# Recognition of a CsbD-like protein by a nanobody

The nanobody covered a largely helical surface of a bacterial CsbD-like domain-containing protein, where leucine and aromatic side chains lay among charged and polar ones. All structures and outcomes here were computed predictions; none was measured experimentally.

Target sequence: MNKDIFQGKWKQLKGEIKQRWADLTDDDIMGIEGKSDKLAGILQEKYGYSREQAEEEVDQFLDLYADESKEKR

Starting nanobody: EVQVVESGGGLVQPGGSLRLSCAASGFSSSFRIFAIAWYRQAPGNQHERVAIIFLGGITLYRDSVKGRFTISRDNAKNTGYLQMNSLKSEDTAVYYCATHLVPPEGPSTSKEYWGQGTQVTVSS

The predicted pose of the binder on its target:
């Protein structure tokens, strides 16, 4: 989990989260409060992921904002 | 079938400019390209992300290209662009476009699709 990155970029990410997961309501978005574990919990509730799937989706999403890209294919 | 095709590479002198294009096709108009990223790989190196643009408009750049490169997108054409100015020999690499497609509804089954790359050579 990239909690520090998520918290530090929360204002930027709110709009992108809504674009990425269109079924989230404005109340859902406010409830995240920049915390990645809360986003994972809302994804479990609204999209029916297991906890592990939700955490993986959040990590993949946050990796797009990371400056630490490695060789990927 | 999803295809990603880069174009615009070539040979240029230091200080010159090139504009890369990344065209995505082969999916229904209801899919969204959530993000378009440009990566590059020089011989003997790991590939690295140069820039990314998100559907909501946020852009991020590798520090070594900030101020010289500009990423943009035309959502109506499913196309991304990388404007490269003030090119240096260290920018020589194969440049790859990666697109992140999101289905119109439901779970985040986004998929990452890569092009075959376009060569950029900066040489005097």
């Amino acid at each position: 989990m990239n909690k520090d990155i998520f918290q530090g970029k929360w204002k930027q990410l709110k709009g992108e989260i809504k674009q990425r997961w269109a079924d989230l309501t404005d109340d859902d978005i406010m409830g995240i409060e920049g915390k990645s574990d809360k986003l994972a919990g809302i994804l479990q509730e609204k999209y029916g992921y297991s906890r592990e799937q939700a955490e993986e989706e959040v990590d993949q999403f946050l990796d797009l904002y990371a400056d630490e890209s490695k060789e990927k294919r | 079938e999803v295809q990603v095709v880069e174009s615009g590479g070539g040979l240029v002198q230091p200080g010159g400019s090139l504009r890369l294009s990344c065209a995505a096709s082969g999916f229904s108009s209801s899919f969204r390209i959530f993000a378009i990223a440009w990566y590059r790989q020089a011989p003997g190196n790991q590939h690295e992300r140069v820039a990314i643009i998100f559907l909501g408009g946020i852009t991020l750049y590798r520090d070594s290209v900030k101020g010289r490169f500009t990423i943009s997108r035309d959502n109506a054409k499913n196309t991304g662009y990388l404007q490269m100015n003030s090119l240096k020999s260290e920018d020589t690499a194969v440049y790859y476009c990666a697109t992140h497609l999101v289905p119109p509804e439901g779970p985040s089954t986004s998929k990452e699709y890569w092009g075959q790359g376009t060569q950029v050579t900066v040489s005097s």

Numbering is sequential along each chain, not by an antibody scheme. Initially, the binder's Phe34, in CDR1, rested against target Gln19, Arg20, Phe61 and Leu64. CDR2 covered target Glu16, Leu64 and Tyr65, while CDR3 reached target Arg20, Tyr49 and Leu64. Each variant was made from, and compared with, the template: the best binder design up to that point.

## 1. Arg32His + Ile52Phe + Pro107Trp + Ser108Arg

This variant ranked far lower than the template. In the starting binder, Arg32 and Ser108 had supplied hydrogen bonds, while Ile52 and Pro107 lay against target Leu64 and Tyr49. The variant could not be placed reliably, leaving the responsible change unknown.

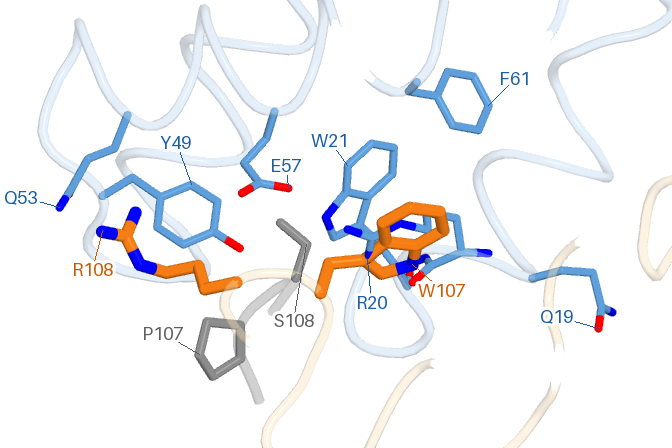
Ser108Arg and Pro107Trp overlaid on the template's pose near target Arg20 and Tyr49, with old side chains gray, new ones orange and target residues blue. Here and below, any dashes link polar atoms that lie close in one sampled model; only those that persist from model to model count as bonds in the text.

## 2. Phe34Pro + Ile58Val

Binding was predicted to weaken. Of the pocket occupied by the binder's phenylalanine, proline reached only target Arg20. That loss probably outweighed the gains of binder Val58: a backbone hydrogen bond to target Glu16 and contact with Tyr65.

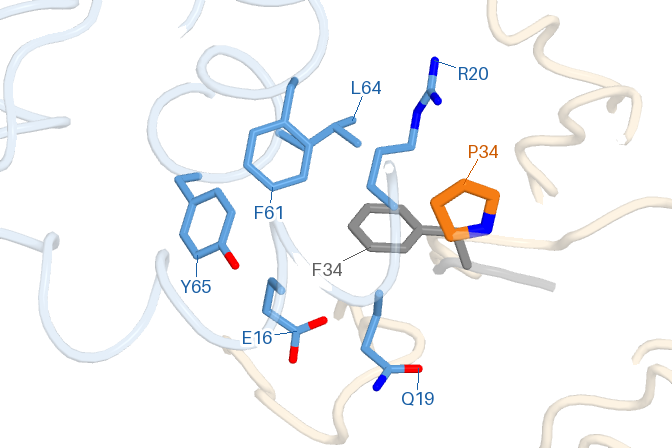
Phe34Pro beside target Gln19, Arg20, Phe61 and Leu64.

## 3. Phe54Tyr + Ser108Tyr + Ser110Glu

These changes were predicted to destabilize the complex greatly. They enlarged two CDR3 serines near target Arg20 and added a hydroxyl to a CDR2 ring that had touched target Leu64 and Tyr65. Without a dependable pose, contacts could not explain the result.

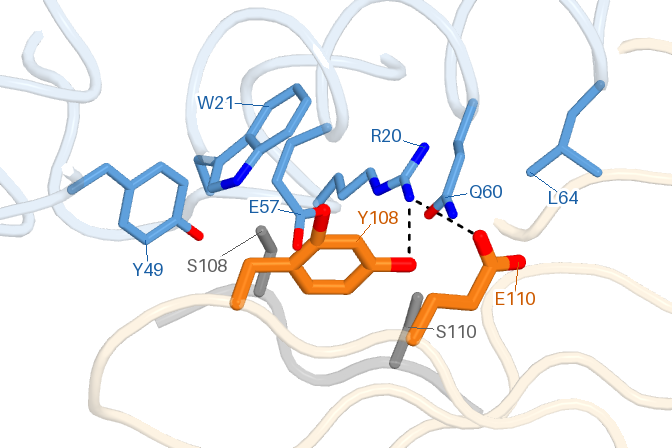
Ser108Tyr and Ser110Glu with target Arg20, Tyr49, Glu57 and Gln60.

## 4. His100Tyr + Glu105Arg

The ranking was essentially unchanged, and the template was retained. In CDR3, tyrosine leaned on target Leu64 as histidine had, and neither residue at position 105 made a lasting contact.

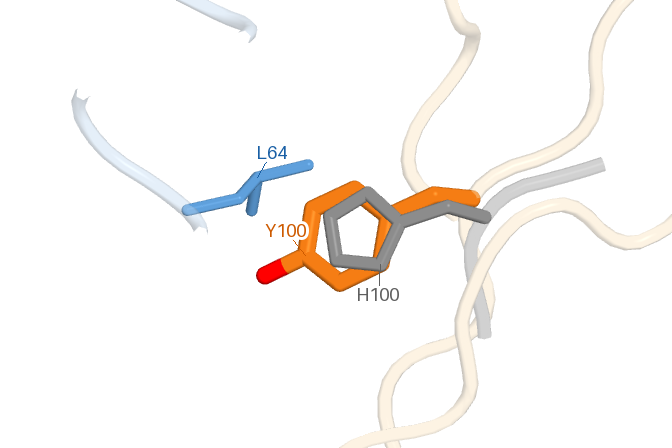
His100Tyr beside target Leu64.

## 5. Ile58Leu + Glu105Arg + Ser110Met

This variant was predicted to bind more tightly and became the template. Where serine had only grazed target Arg20, the binder's long, flexible Met110 lay against target Arg20, Gln60 and Leu64, with backbone hydrogen bonds to Glu57 and Gln60. Binder Leu58 added contacts with target Gln12 and Tyr65 and a backbone bond to Glu16. Binder Arg105 formed a salt bridge with target Asp23. Any of the three could have contributed.

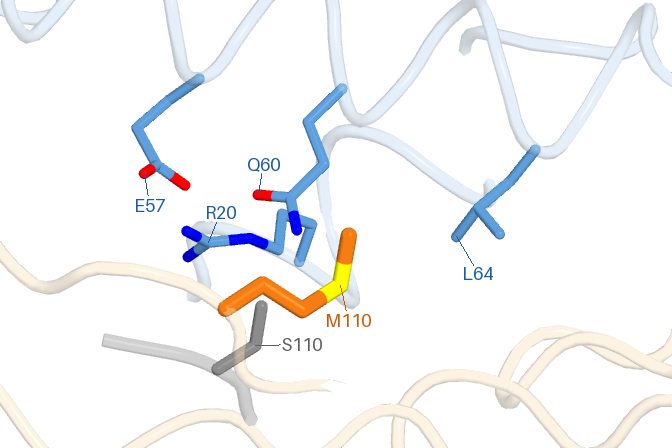
Ser110Met among target Arg20, Glu57, Gln60 and Leu64.

## 6. Arg32Leu + Pro107Trp + Met110Trp

The combination ranked lower. In CDR1, leucine could not reproduce arginine's hydrogen bonds to the backbone of target Gln19 and Arg20. Binder Trp107 scarcely reached target Tyr49, and binder Trp110 still packed but lacked methionine's backbone bonds. Those of binder Ser108 also vanished, suggesting that bulk had disturbed CDR3.

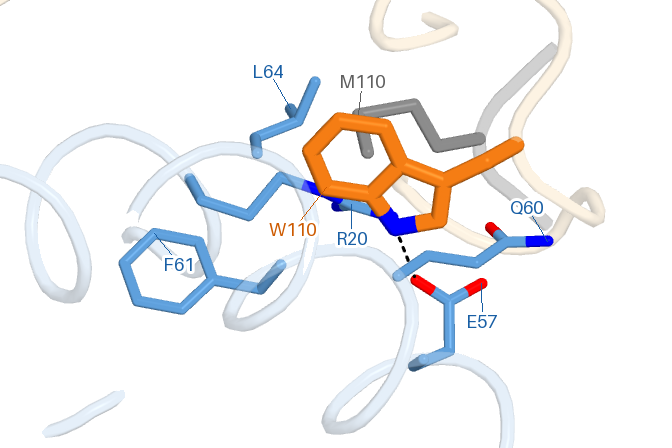
Met110Trp with target Arg20, Gln60, Phe61 and Leu64.

## 7. Gly56Val + Ser108Phe

Much weaker binding was predicted. Binder Phe108 kept the backbone bonds to target Arg20 and Tyr49 and added contact with Tyr47. In CDR2, Val56 touched target Glu16 and Gln19, but binder positions 56, 57 and 58 all lost their backbone bonds to Glu16, a plausible source of the penalty.

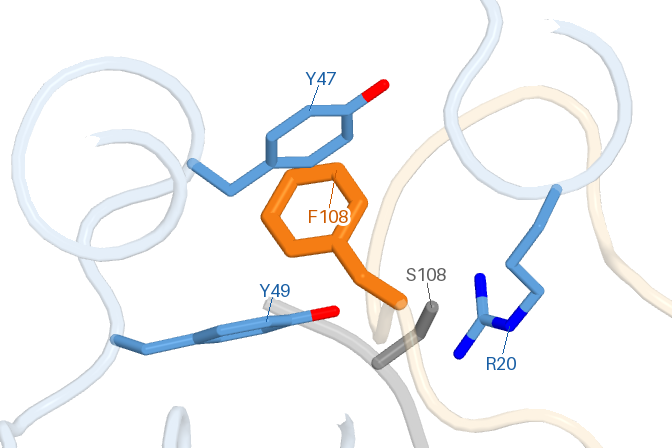
Ser108Phe beside target Arg20, Tyr47 and Tyr49.

## 8. Gly57Ile + Pro107Gly

This pair was predicted to destabilize the complex. Binder Ile57 lost glycine's backbone bond to target Glu16. Binder Gly107 exchanged proline's packing along target Tyr47, Gly48 and Tyr49 for a backbone bond to Tyr49. Removing the proline ring may also have loosened CDR3.

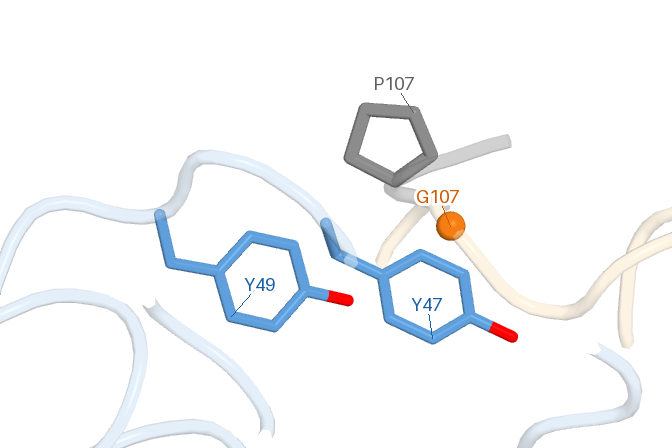
Pro107Gly near target Tyr47 and Tyr49, with the old binder overlaid on the new pose.

## 9. Phe34Leu + Leu58Ile + Met110Ser

The variant ranked far lower. Binder Leu34 still touched target Arg20, Phe61 and Leu64 but no longer Glu16 or Gln19, and binder Ser110 merely brushed target Gln60. Since position 58 kept its contacts, the two smaller side chains were the likelier causes.

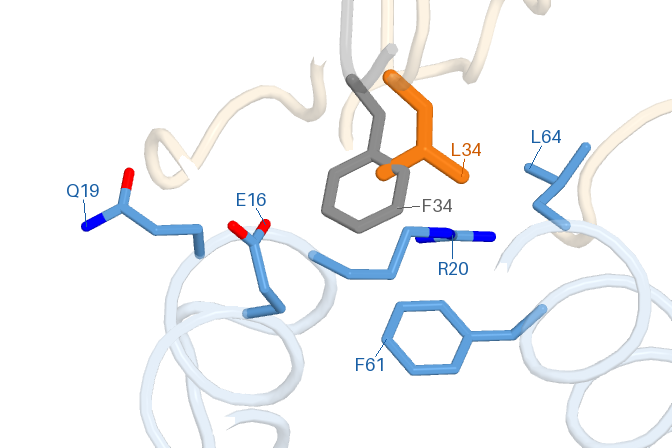
Phe34Leu among target Glu16, Gln19, Arg20, Phe61 and Leu64.

## 10. Phe34Ala + Ala35Ser

Predicted binding was weaker. Binder Ala34 retained only a glancing contact with target Arg20, and CDR3 lost backbone bonds to target Arg20 and Gln60. Binder position 35 remained marginal to the interface, pointing to the missing ring as the main cost.

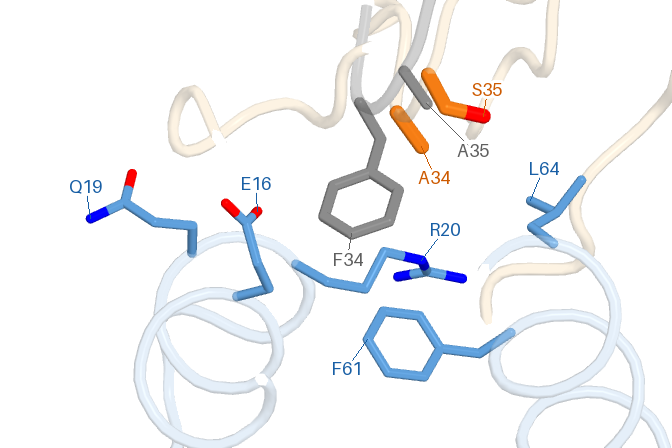
Phe34Ala and Ala35Ser near target Arg20, Phe61 and Leu64.

## 11. Phe34Leu + Leu58Val

These changes lowered the ranking. Binder Leu34 reached only target Arg20 and Phe61, whereas binder Val58 preserved its predecessor's contacts. The decline was smaller than in variant 9, consistent with a benefit from keeping the binder's Met110, although position 58 also differed.

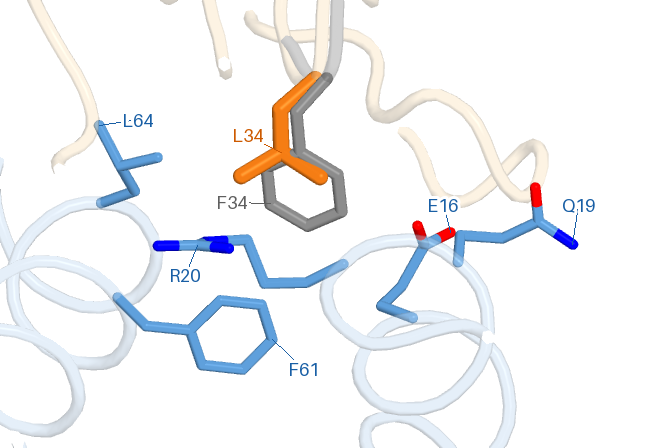
Phe34Leu with target Gln19, Arg20 and Phe61.

## 12. Ile52Leu + Phe54Arg

Strong destabilization was predicted. Binder Leu52 stayed against target Leu64, and binder Arg54 gained a salt bridge with target Glu16. That glutamate, however, lost its contact with binder Phe34 and its backbone bonds with binder Gly56 and Gly57. The new ion pair may have displaced a more valuable network.

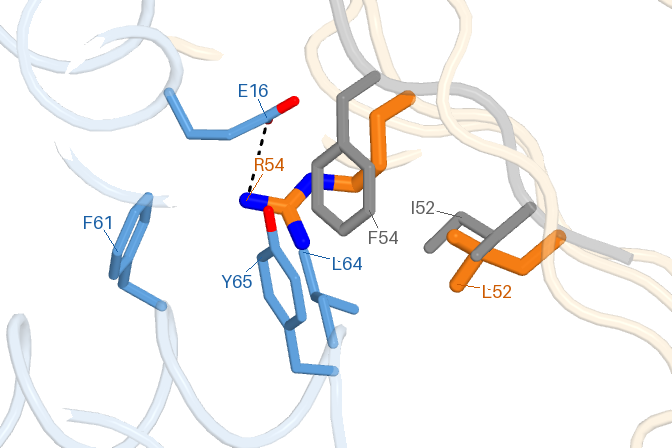
Phe54Arg and Ile52Leu beside target Glu16, Leu64 and Tyr65.

## 13. Gly56Tyr + Leu60Gln

This variant ranked lower. Binder Tyr56 kept the backbone bond to target Glu16 and lay against Gly15, Glu16 and Gln19. The binder's new Gln60 maintained contact with target Tyr65 and hydrogen-bonded to its backbone. These apparent gains did not account for the decline.

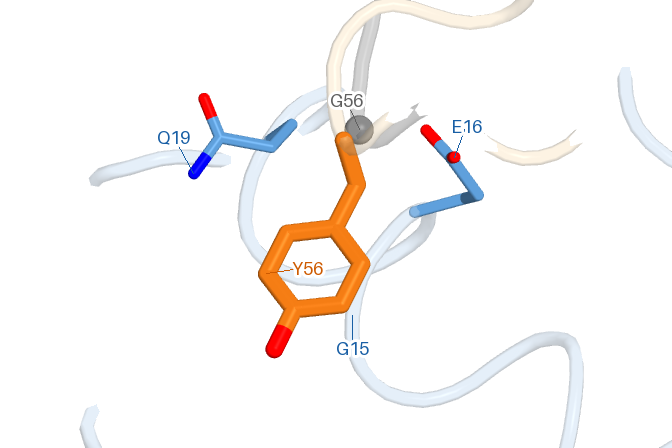
Gly56Tyr near target Gly15, Glu16 and Gln19.

## 14. Phe54Tyr + His100Tyr + Ser108His + Thr109Leu

Tighter binding was predicted, and all four changes entered the template. Binder Leu109 spread across target Glu56, Glu57 and Gln60, where threonine had touched only Glu57, perhaps exploiting the nonpolar stems of these side chains. Binder His108 kept a backbone bond to target Arg20 and switched another from Tyr49 to Glu57. Target Leu64 stayed in contact with binder position 100 but lost positions 54 and 110. No single change could be credited.

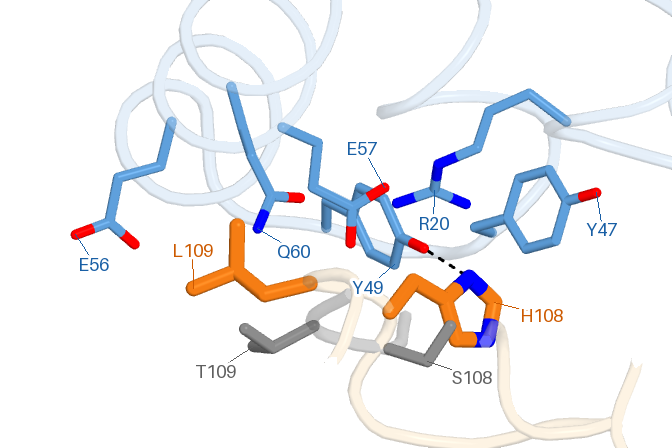
Ser108His and Thr109Leu with target Arg20, Glu56, Glu57 and Gln60.

## 15. Gly56Ala + Arg105His + Glu112Asp

The complex was predicted to be less stable. Shortening Glu112 in CDR3 kept its charge but removed its salt bridge with target Lys70, suggesting that reach mattered. Binder Ala56 preserved the backbone bond to target Glu16. Binder position 105 had no persistent contact in either this template or the variant.

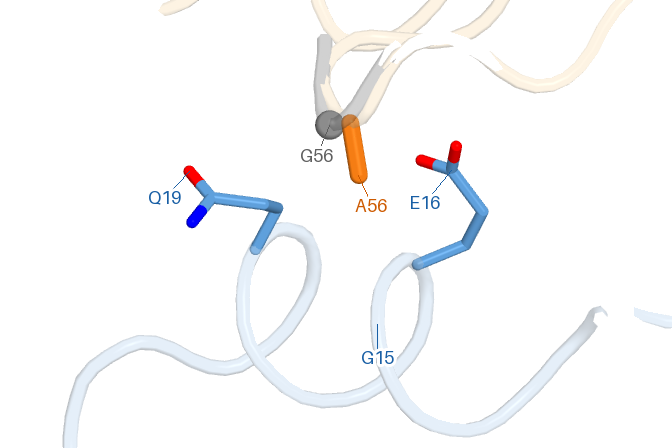
Gly56Ala beside target Gly15, Glu16 and Gln19.

## 16. Phe34Leu + Tyr54Phe + His108Ser + Met110Ser

This variant was predicted to bind far more weakly. Binder Leu34 lost target Glu16, Gln19 and Leu64, and binder Ser108 lost the backbone bond to target Glu57. Binder Ser110 hydrogen-bonded to target Gln60 but lacked methionine's packing. Renewed contact between binder Phe54 and target Leu64 and Tyr65 apparently could not compensate.

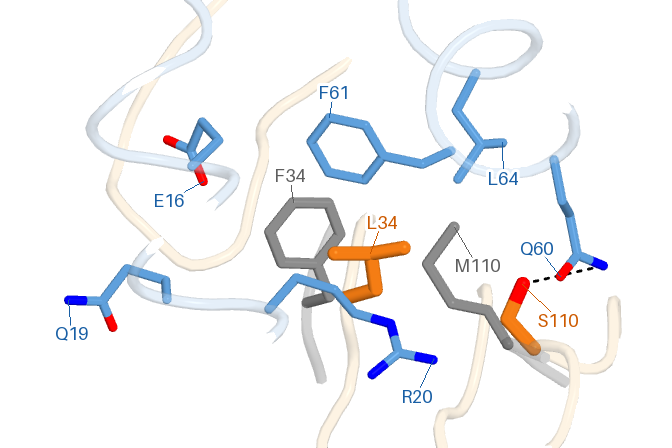
Phe34Leu and Met110Ser among target Arg20, Gln60, Phe61 and Leu64.

## 17. Thr59Ile + Pro107Gln

The pair ranked higher and was carried forward. Binder Pro107 had no consistent contact in the template, whereas glutamine rested on target Tyr47. Nearby, binder Arg105 gained backbone bonds to target Ala22 and Tyr47 and contact with Asp23. Position 59 in CDR2 stayed off the interface, so better seating of CDR3 seemed the likelier explanation, despite some lost CDR1 contacts.

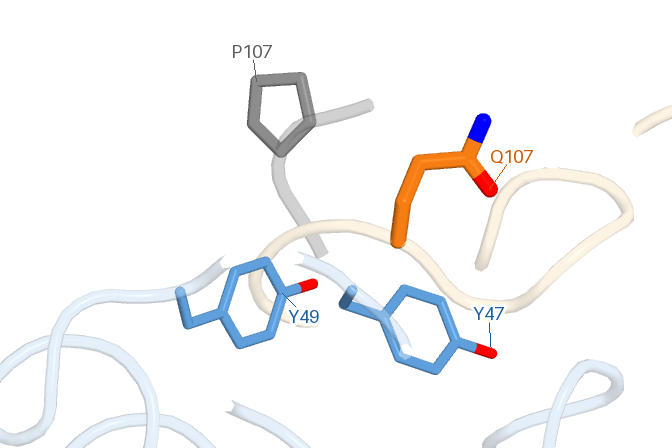
Pro107Gln near target Tyr47 and Tyr49, with the old binder overlaid on the new pose.

## 18. Phe34Leu + Leu60Phe + Val102Gln + Glu112Phe

The ranking fell steeply. The changes removed the binder's CDR1 ring at position 34 and the charge paired with target Lys70, and replaced residues lying against target Tyr65 and Arg20. No trustworthy pose emerged, so the new contacts were unknown.

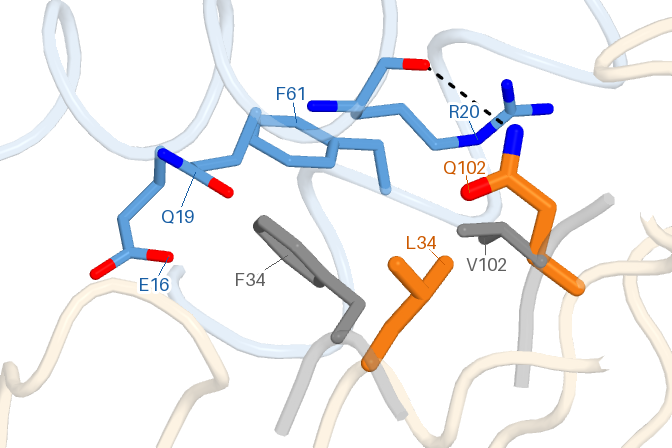
Phe34Leu and Val102Gln with target Glu16, Gln19, Arg20 and Phe61.

## What the target favored

Variant 17 was the best overall and ranked far higher than the starting nanobody. It carried Phe54Tyr + Ile58Leu + Thr59Ile + His100Tyr + Glu105Arg + Pro107Gln + Ser108His + Thr109Leu + Ser110Met.

Final nanobody: EVQVVESGGGLVQPGGSLRLSCAASGFSSSFRIFAIAWYRQAPGNQHERVAIIYLGGLILYRDSVKGRFTISRDNAKNTGYLQMNSLKSEDTAVYYCATYLVPPRGQHLMKEYWGQGTQVTVSS

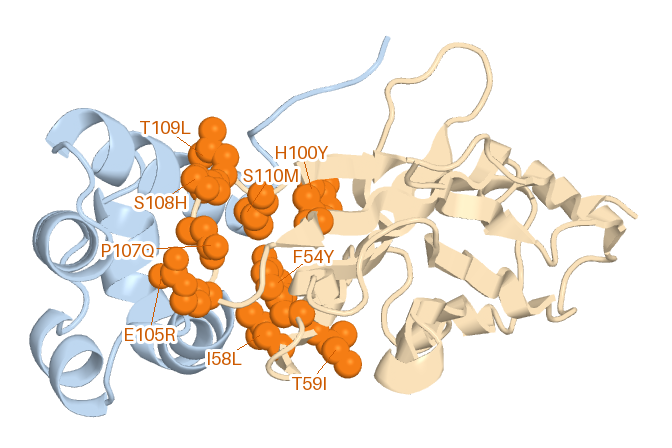
The final complex, with the target pale blue, the binder pale orange and side chains that differ from the start as orange spheres.

The predictions favored broad nonpolar packing around target Arg20, supplied by the binder's Phe34 and Met110. Every variant replacing either ranked lower, although always alongside other changes. In CDR2, they favored Gly56 and Gly57, whose backbones joined that of Leu58 in holding target Glu16, with the binder's aliphatic Ile52 and Leu60 covering target Leu64 and Tyr65.

In CDR3, the preferred combination placed Gln107 on target Tyr47, His108 in backbone bonds with the target, and Leu109 along the target helix bearing Glu56, Glu57 and Gln60. Long charged side chains at binder positions 105 and 112 reached target Asp23 and Lys70, respectively.

The predictions disfavored combinations that shrank binder residues 34, 110 or 112, replaced the CDR2 glycines, or introduced arginine at 54, tryptophan at 107, or arginine, phenylalanine or tyrosine at 108. Added bulk or charge fared especially poorly when the backbone hydrogen bonds to target Glu16 were lost.